# Varying a helical minibinder against polyamine-modulated factor 1

A phenylalanine stands out in the binding site on polyamine-modulated factor 1, set in a long hydrophobic surface with charged residues along its edges. Both helices of a 65-residue minibinder rest against this ring. All structures and outcomes here are computed, not measured, and come from assessing the interface of each predicted complex.

Target sequence: MEAEAVPSTSGVSSGSEQPGAAETPGRLLIFNTLVDKFLEGLVDAGSYQRFARCYKKFYKLQPELTRGIYDQFVAQLHSSIKAEIQEIKEEGNLEALLDSLDKMEKEATTETEIPW

Starting binder sequence: MSRRELFRRLERAVERAVEREWGLLPPPADGASLGAARRARDRSIRRMVREARRAIRSIVRELAQ

The predicted pose of the binder on its target:
């Protein structure tokens, strides 16, 4: 059969030589983990029971609507904080900064070898 | 600073931010309208976002040292 050579699959192969970093997570991974925990903690502290208590009279009259308002509150808070996180990442070139710091730390460790 | 200590600082910051916001958000005394509830929600969200931005920048600073 004929040759439909689709040759130039230019490798967009992201540097897959990365060893997986199983033993030492990079700064960006640590940042994302800490930010996710911060966001989760904020949402958990604002429980529906606490929200419904603030609007007890309305809750008793319209419990389904009260739940809807709470769900919108949490969704808006979550979305707004995620947008701020993304803005911080972009505004400061955070990924490049943290990657550069990881590289500098590795080079400093190699440079200060101890003979033992 | 160790990563475990950084996690503990984050947890305490989260607890303080929540306590501050829920303590500052006065419950409607009685029969608050949906409009008043929405305005209180918007103000609280703006303050929480400001606190979150501050905390996130603190995390960046700790990781950048």
């Amino acid at each position: 059969m004929e040759a439909e050579a689709v040759p130039s699959t230019s490798g967009v192969s992201s540097g897959s030589e990365q060893p997986g970093a199983a033993e030492t997570p990079g700064r960006l991974l640590i940042f994302n983990t800490l930010v996710d925990k911060f966001l989760e903690g904020l949402v958990d502290a604002g429980s529906y029971q606490r929200f419904a208590r603030c609007y007890k009279k309305f809750y008793k009259l319209q419990p389904e609507l009260t739940r809807g308002i709470y769900d919108q509150f949490v969704a808006q808070l979550h979305s707004s904080i995620k947008a701020e996180i993304q803005e911080i990442k972009e505004e400061g070139n955070l990924e490049a900064l943290l990657d550069s710091l990881d590289k500098m730390e590795k080079e400093a460790t190699t440079e200060t070898e101890i003979p033992w | 600073m160790s990563r475990r200590e950084l996690f503990r600082r984050l947890e305490r910051a989260v607890e303080r931010a929540v306590e501050r916001e829920w303590g500052l958000l006065p419950p409607p005394a009685d029969g608050a309208s949906l409009g008043a509830a929405r305005r209180a929600r918007d103000r609280s969200i703006r303050r929480m976002v400001r606190e979150a931005r501050r905390a996130i920048r603190s995390i960046v600073r700790e990781l950048a040292q």

Each round mutates the parent, meaning the best binder so far, and is compared with it. Mutations carry forward only when a variant becomes the new parent.

## Round 1: p.Arg3Met + p.Val18Leu + p.Leu63Asp

In the binder's first helix, Arg3 touches target Ile30 and hydrogen-bonds to the Pro25 backbone, while Val18 meets target Ala45. In the second, Leu63 lies against target Ile30 and Phe31, its backbone hydrogen-bonded to Arg27. Predicted binding is greatly reduced, and the variant cannot be placed reliably. A charge among hydrophobic residues is a plausible cause, but the mutations are not separated.

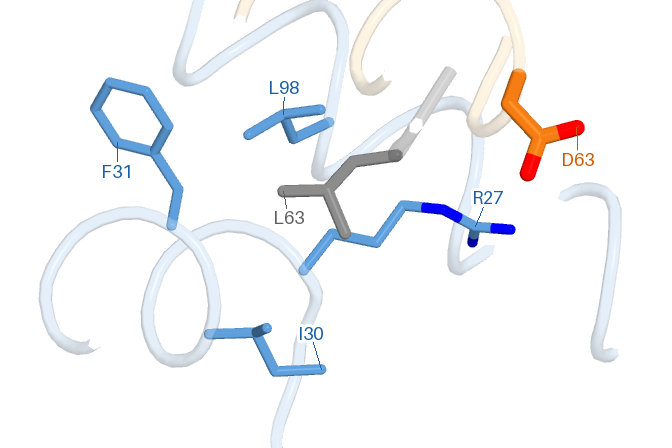
p.Leu63Asp laid onto the parent's pose near target Arg27, Ile30 and Phe31, with the old side chain gray, the new one orange and target residues blue. These views use one predicted model apiece and draw its polar contacts as dashes; the text counts only contacts that most of the models share.

## Round 2: p.Asp42Asn

Asp42, in the binder's second helix, only grazes target Gln76. Predicted binding is essentially unchanged. Asparagine hydrogen-bonds to Gln76, perhaps gaining little over the bonds both would make with water.

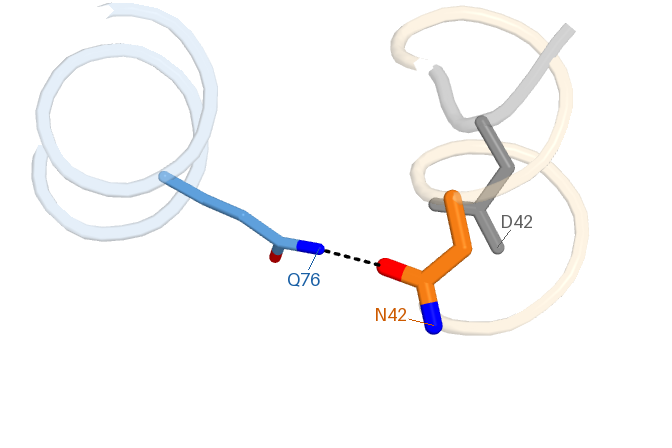
p.Asp42Asn beside target Gln76.

## Round 3: p.Arg41Tyr + p.Ile45Phe + p.Arg53Tyr

Along the second helix, Arg41 touches target Phe73, and Ile45 meets target Phe73, Gln76 and Leu77. Binder Arg53 forms salt bridges with target Glu84 and Glu91. The variant scores below the parent. It docks differently, with Tyr41 against target Gly46, Arg50 and Cys54 and the other new rings lacking steady partners. Added bulk and lost charge pairing may both contribute.

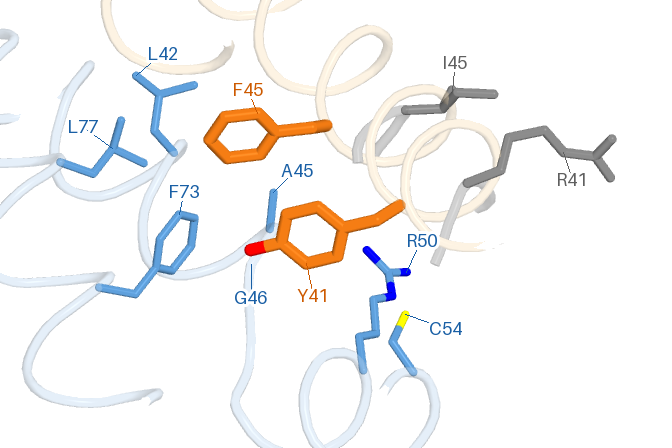
p.Arg41Tyr + p.Ile45Phe near target Arg50, Cys54 and Phe73, with the parent laid onto the new pose.

## Round 4: p.Phe7Gln

Phe7, in the first helix, lies against target Thr33, Leu34 and Lys37. Predicted binding is improved, and this variant becomes the parent. Glutamine keeps the Lys37 contact, while binder Glu19 gains a salt bridge to target Arg50. A flexible polar side chain may suit the lysine's surroundings better than a rigid ring.

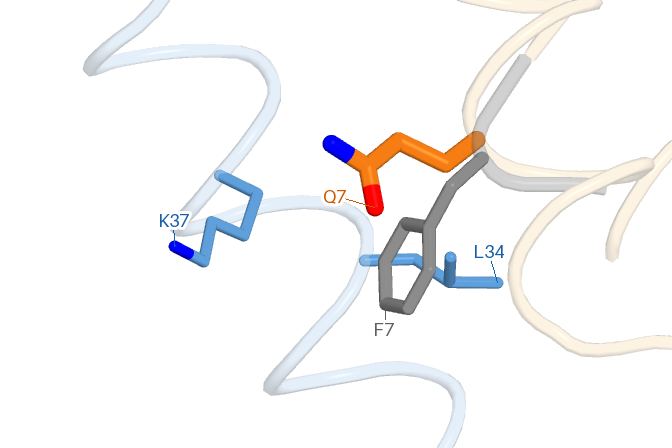
p.Phe7Gln near target Leu34 and Lys37, with the previous binder laid onto the new pose.

## Round 5: p.Glu11Ala

Glu11, in the first helix, makes only glancing contact with target Phe38. Predicted binding is reduced. Alanine has no steady partner, but so small a change in contacts does not explain the loss.

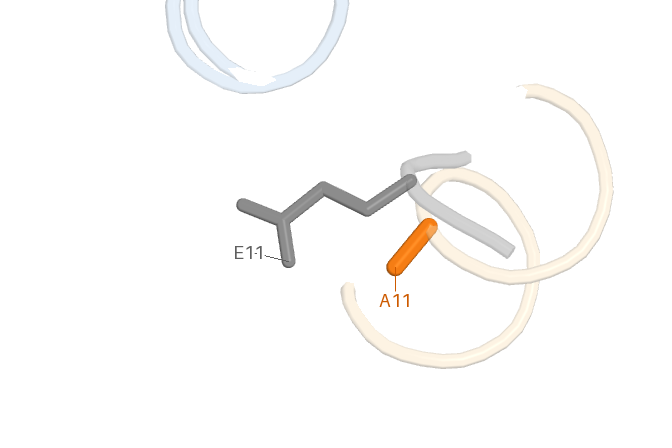
p.Glu11Ala, with no target residue close enough to draw.

## Round 6: p.Arg3Leu + p.Ala17Asn + p.Met48Phe

Arg3 now touches target Leu34, and Ala17, on the same helix, has no lasting target contact. Second-helix Met48 rests on target Phe73 and Leu77. The variant scores far below the parent. The mutated positions keep their partners, but binder Leu25 and Ser44 lose target Phe73. A rigid ring may crowd that patch, or asparagine may destabilize the first helix.

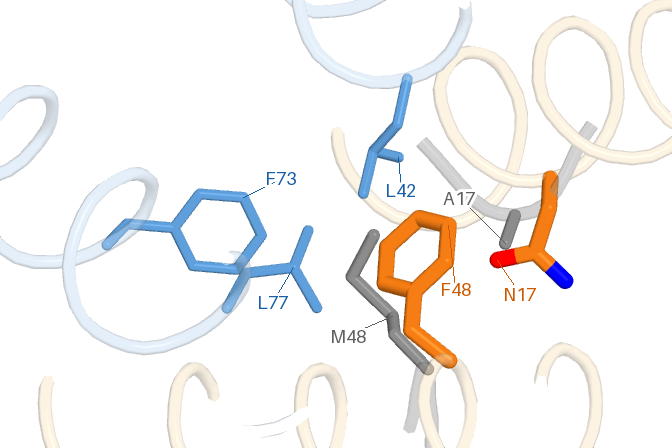
p.Met48Phe + p.Ala17Asn with target Leu42, Phe73 and Leu77.

## Round 7: p.Ile59Leu

Ile59, late in the second helix, just brushes target Leu34. Swapping it for its isomer reduces predicted binding. Leucine settles against target Phe31 and Leu34, so the contacts offer no explanation, and touching more of the target is no guarantee of a better prediction.

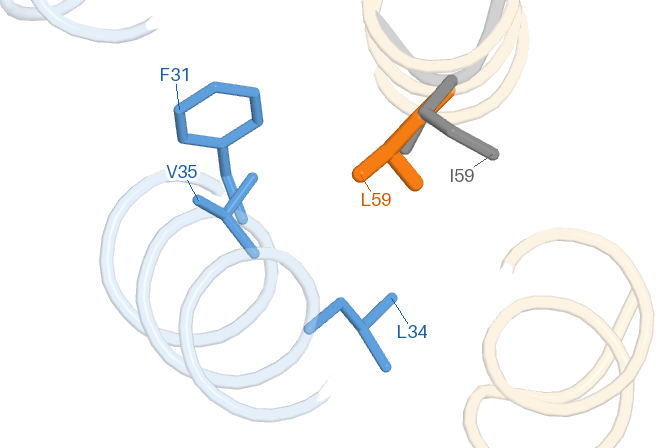
p.Ile59Leu beside target Phe31, Leu34 and Val35.

## Round 8: p.Arg3Leu + p.Glu11Tyr + p.Asp42Gln

In the parent, Arg3 touches target Leu34, Glu11 grazes target Phe38, and Asp42 hydrogen-bonds to target Gln76. The variant scores above the parent, and all three mutations carry forward. Leu3 keeps the Leu34 contact, Gln42 has no steady partner, and Tyr11 lies against target Asp44 and Ala45, hydrogen-bonding to the Asp44 backbone. Tyrosine's reach may help, though its share is not isolated.

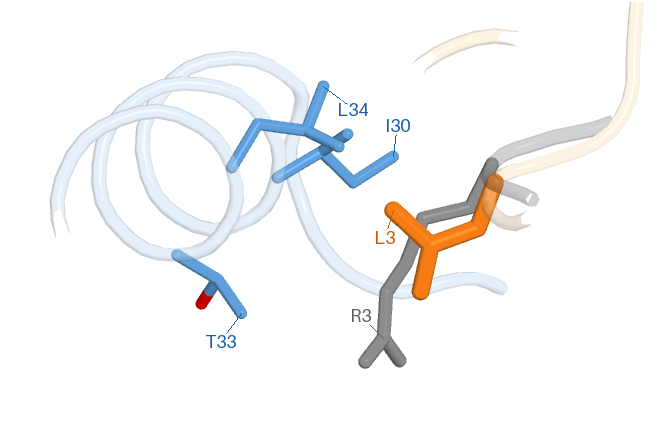
p.Arg3Leu near target Ile30, Thr33 and Leu34.

## Round 9: p.Tyr11Trp + p.Arg41Phe + p.Ala52Phe

Tyr11 engages target Asp44 and Ala45, Arg41 meets target Ile69 and Phe73, and second-helix Ala52 touches target Ile81. Predicted binding is sharply reduced. The binder shifts, bringing Phe52 against target Phe38 and leaving Trp11 and Phe41 without stable contacts. Together, the rings may be too bulky for the parent's fit.

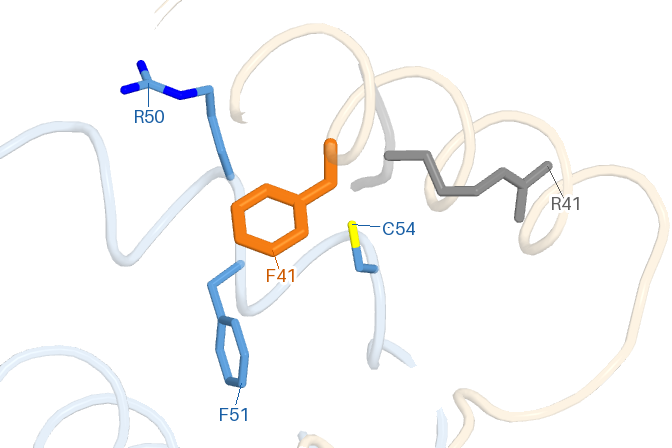
p.Arg41Phe near target Arg50, Phe51 and Cys54, with the parent laid onto the new pose.

## Round 10: p.Ala55Phe

Ala55, in the second helix, has no consistent target contact in this parent. The variant scores about level with it and is not kept. The new ring reaches target Phe38, which suggests there is room for bulk here but little reward.

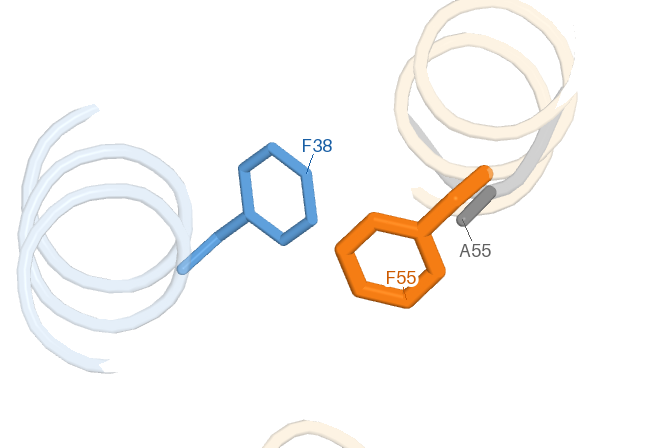
p.Ala55Phe beside target Phe38.

## Round 11: p.Leu10Gly

Leu10, in the first helix, nestles against target Leu34 and Phe38. With glycine there, predicted binding is reduced. Only a faint contact with Phe38 remains. The likely costs are lost hydrophobic packing and a more flexible helix.

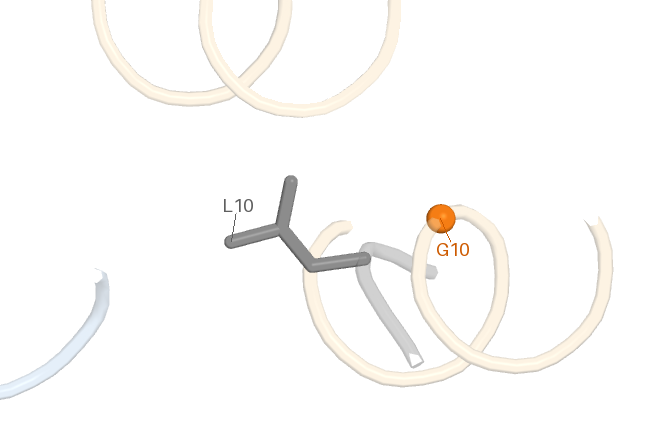
p.Leu10Gly, with the parent laid onto the new pose and no target residue near enough to draw.

## Round 12: p.Leu63Lys

Binder Leu63 still covers target Ile30 and Phe31, with its backbone hydrogen bond to Arg27. This variant scores far below the parent. The binder sits differently, and lysine lies against the likewise positive Arg27. Repulsion and lost hydrophobic contact probably combine.

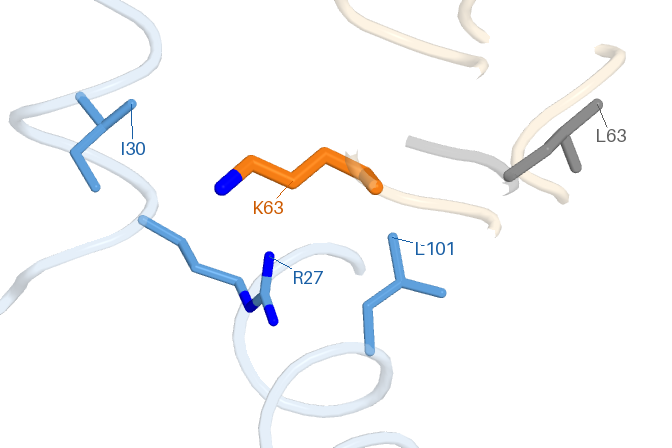
p.Leu63Lys near target Arg27, Ile30 and Leu101, with the parent laid onto the new pose.

## Round 13: p.Met48Gly

Met48 reaches target Phe73 and Leu77 from the middle of the second helix. Predicted binding is greatly reduced. Glycine holds neither contact, and the binder shifts, loosening its Val14 and Val18 from the target. Methionine seems to brace the interface with a fit that neither glycine nor, possibly, round 6's phenylalanine reproduces.

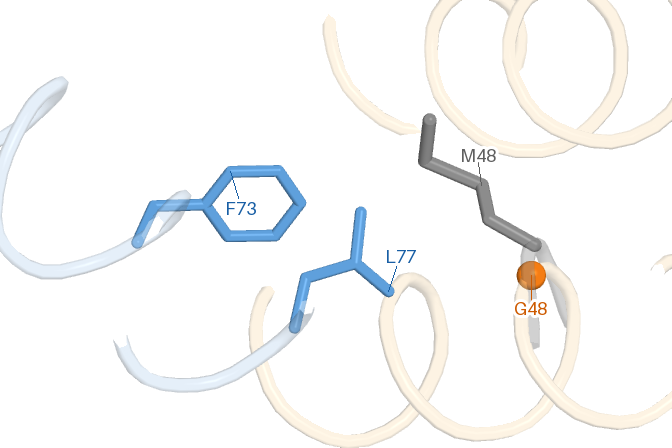
p.Met48Gly beside target Phe73 and Leu77.

## Round 14: p.Leu63Val

Binder Leu63, against target Ile30 and Phe31, gives way to a shorter, branched residue. Predicted binding is improved, making this the new parent. Valine keeps the backbone hydrogen bond to target Arg27 and nestles among Arg27, Phe31 and Leu98. Taken with the aspartate and lysine variants, this suggests a preference for a compact, uncharged side chain.

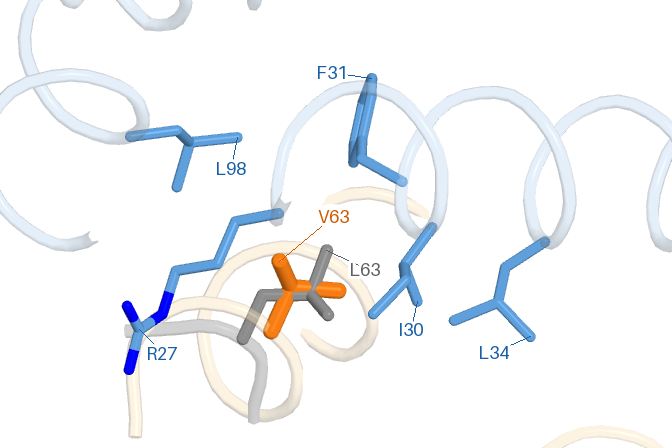
p.Leu63Val among target Arg27, Ile30, Phe31 and Leu98.

## Round 15: p.Glu19Tyr + p.Pro27Tyr + p.Ile45Asn

First-helix Glu19 forms salt bridges with target Arg50 and Arg53. Pro27, in the binder's loop, skims target Tyr55 and Phe58, while Ile45 meets target Phe73, Gln76 and Leu77. The combination scores far below the parent. Tyr27 reaches target Lys57 and Phe58, but Tyr19 hardly engages and Asn45 retains only Leu77. Lost salt bridges and packing probably outweigh the new loop contacts.

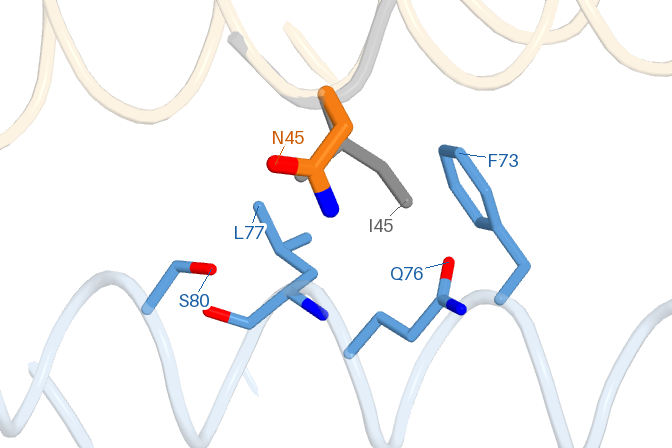
p.Ile45Asn near target Phe73, Gln76, Leu77 and Ser80.

## Round 16: p.Arg41Ala

Binder Arg41 lies along target Ile69 and Phe73. Shortening it reduces predicted binding. Alanine touches only Phe73, suggesting that arginine's long side chain serves as packing surface here.

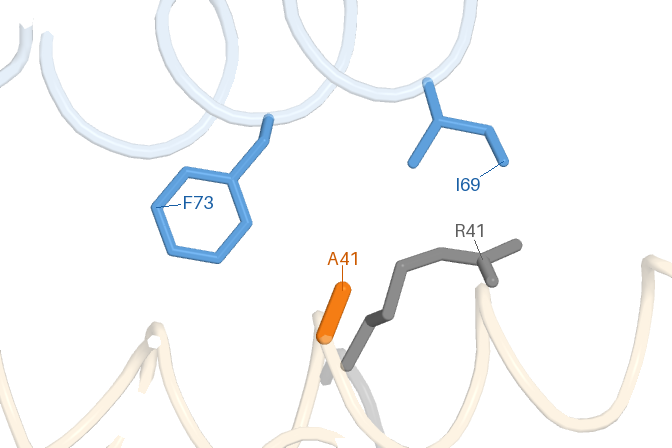
p.Arg41Ala beside target Ile69 and Phe73.

## Round 17: p.Ile59Trp

In this parent, Ile59 fits against target Phe31, Leu34 and Val35. Predicted binding is strongly reduced. Tryptophan trades Val35 for target Leu98, while binder Leu3, Gln7 and Tyr11 each lose an interaction. The large ring may push the first helix out of position.

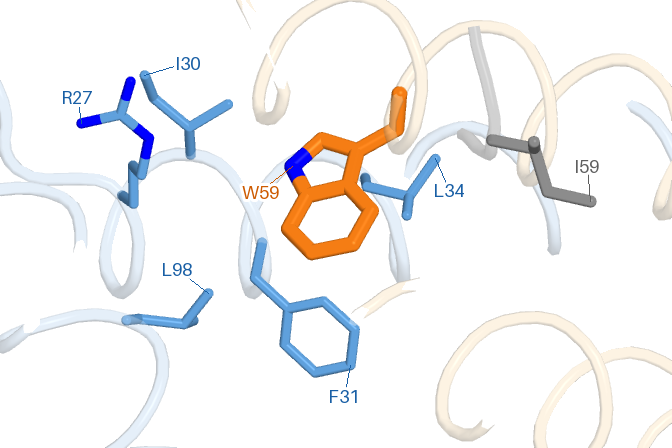
p.Ile59Trp near target Phe31, Leu34 and Leu98, with the parent laid onto the new pose.

## Round 18: p.Leu3Lys + p.Trp22Leu + p.Ala55Tyr

Leu3 touches target Leu34, and Ala55 now meets target Phe38. Trp22, late in the first helix, sits among target Gly46, Arg50, Phe51, Cys54, Tyr70 and Phe73. The variant scores below the parent. In an altered pose, Lys3 meets target Trp116, Tyr55 stays on Phe38, and Leu22 keeps only Phe73. An underfilled tryptophan pocket is a plausible cause, although the other mutations may contribute.

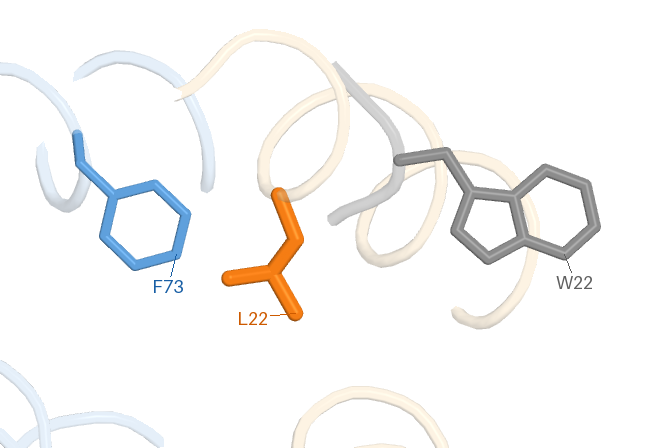
p.Trp22Leu beside target Phe73, with the parent laid onto the new pose.

## The resulting design

The best design comes from round 14 and carries p.Arg3Leu + p.Phe7Gln + p.Glu11Tyr + p.Asp42Gln + p.Leu63Val. It scores far above the starting binder, and its interface is predicted with confidence.

Final binder sequence: MSLRELQRRLYRAVERAVEREWGLLPPPADGASLGAARRARQRSIRRMVREARRAIRSIVREVAQ

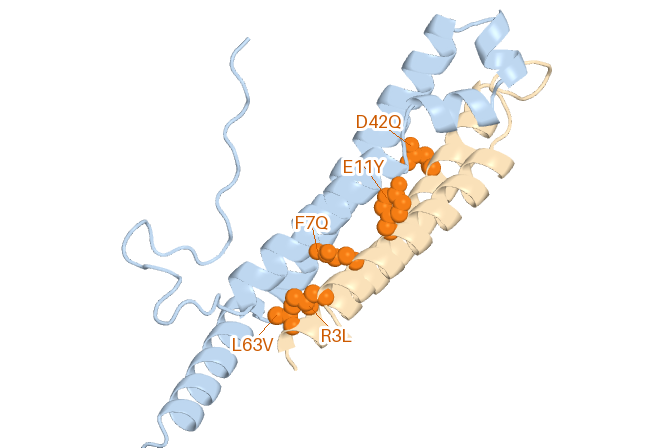
The final complex, with the target pale blue, the binder pale orange and side chains that differ from the start as orange spheres.

## What this target wants from a binder

The predictions favor hydrophobic side chains of well-matched size along both helices. Single mutations support Leu10 on target Phe38, Met48 on target Phe73 and Leu77, and Ile59 and a compact Val63 around target Phe31. They also support a long side chain at binder position 41 and glutamine over phenylalanine at position 7.

Evidence from combined mutations is less direct. It favors Trp22 in its largely aromatic pocket, a hydrophobic Ile45, a small Ala52, and Tyr11 reaching target Asp44. It also favors complementary charges, with binder Glu19 facing target Arg50 and Arg53, and binder Arg53 facing target Glu84 and Glu91.

In the binder, the predictions disfavor charge at position 63, glycine at 10 or 48, alanine at 11 or 41, and leucine or tryptophan at 59. Introducing several aromatic rings at once also fares poorly. Preserving the fit of both helices appears to matter more than adding an isolated contact.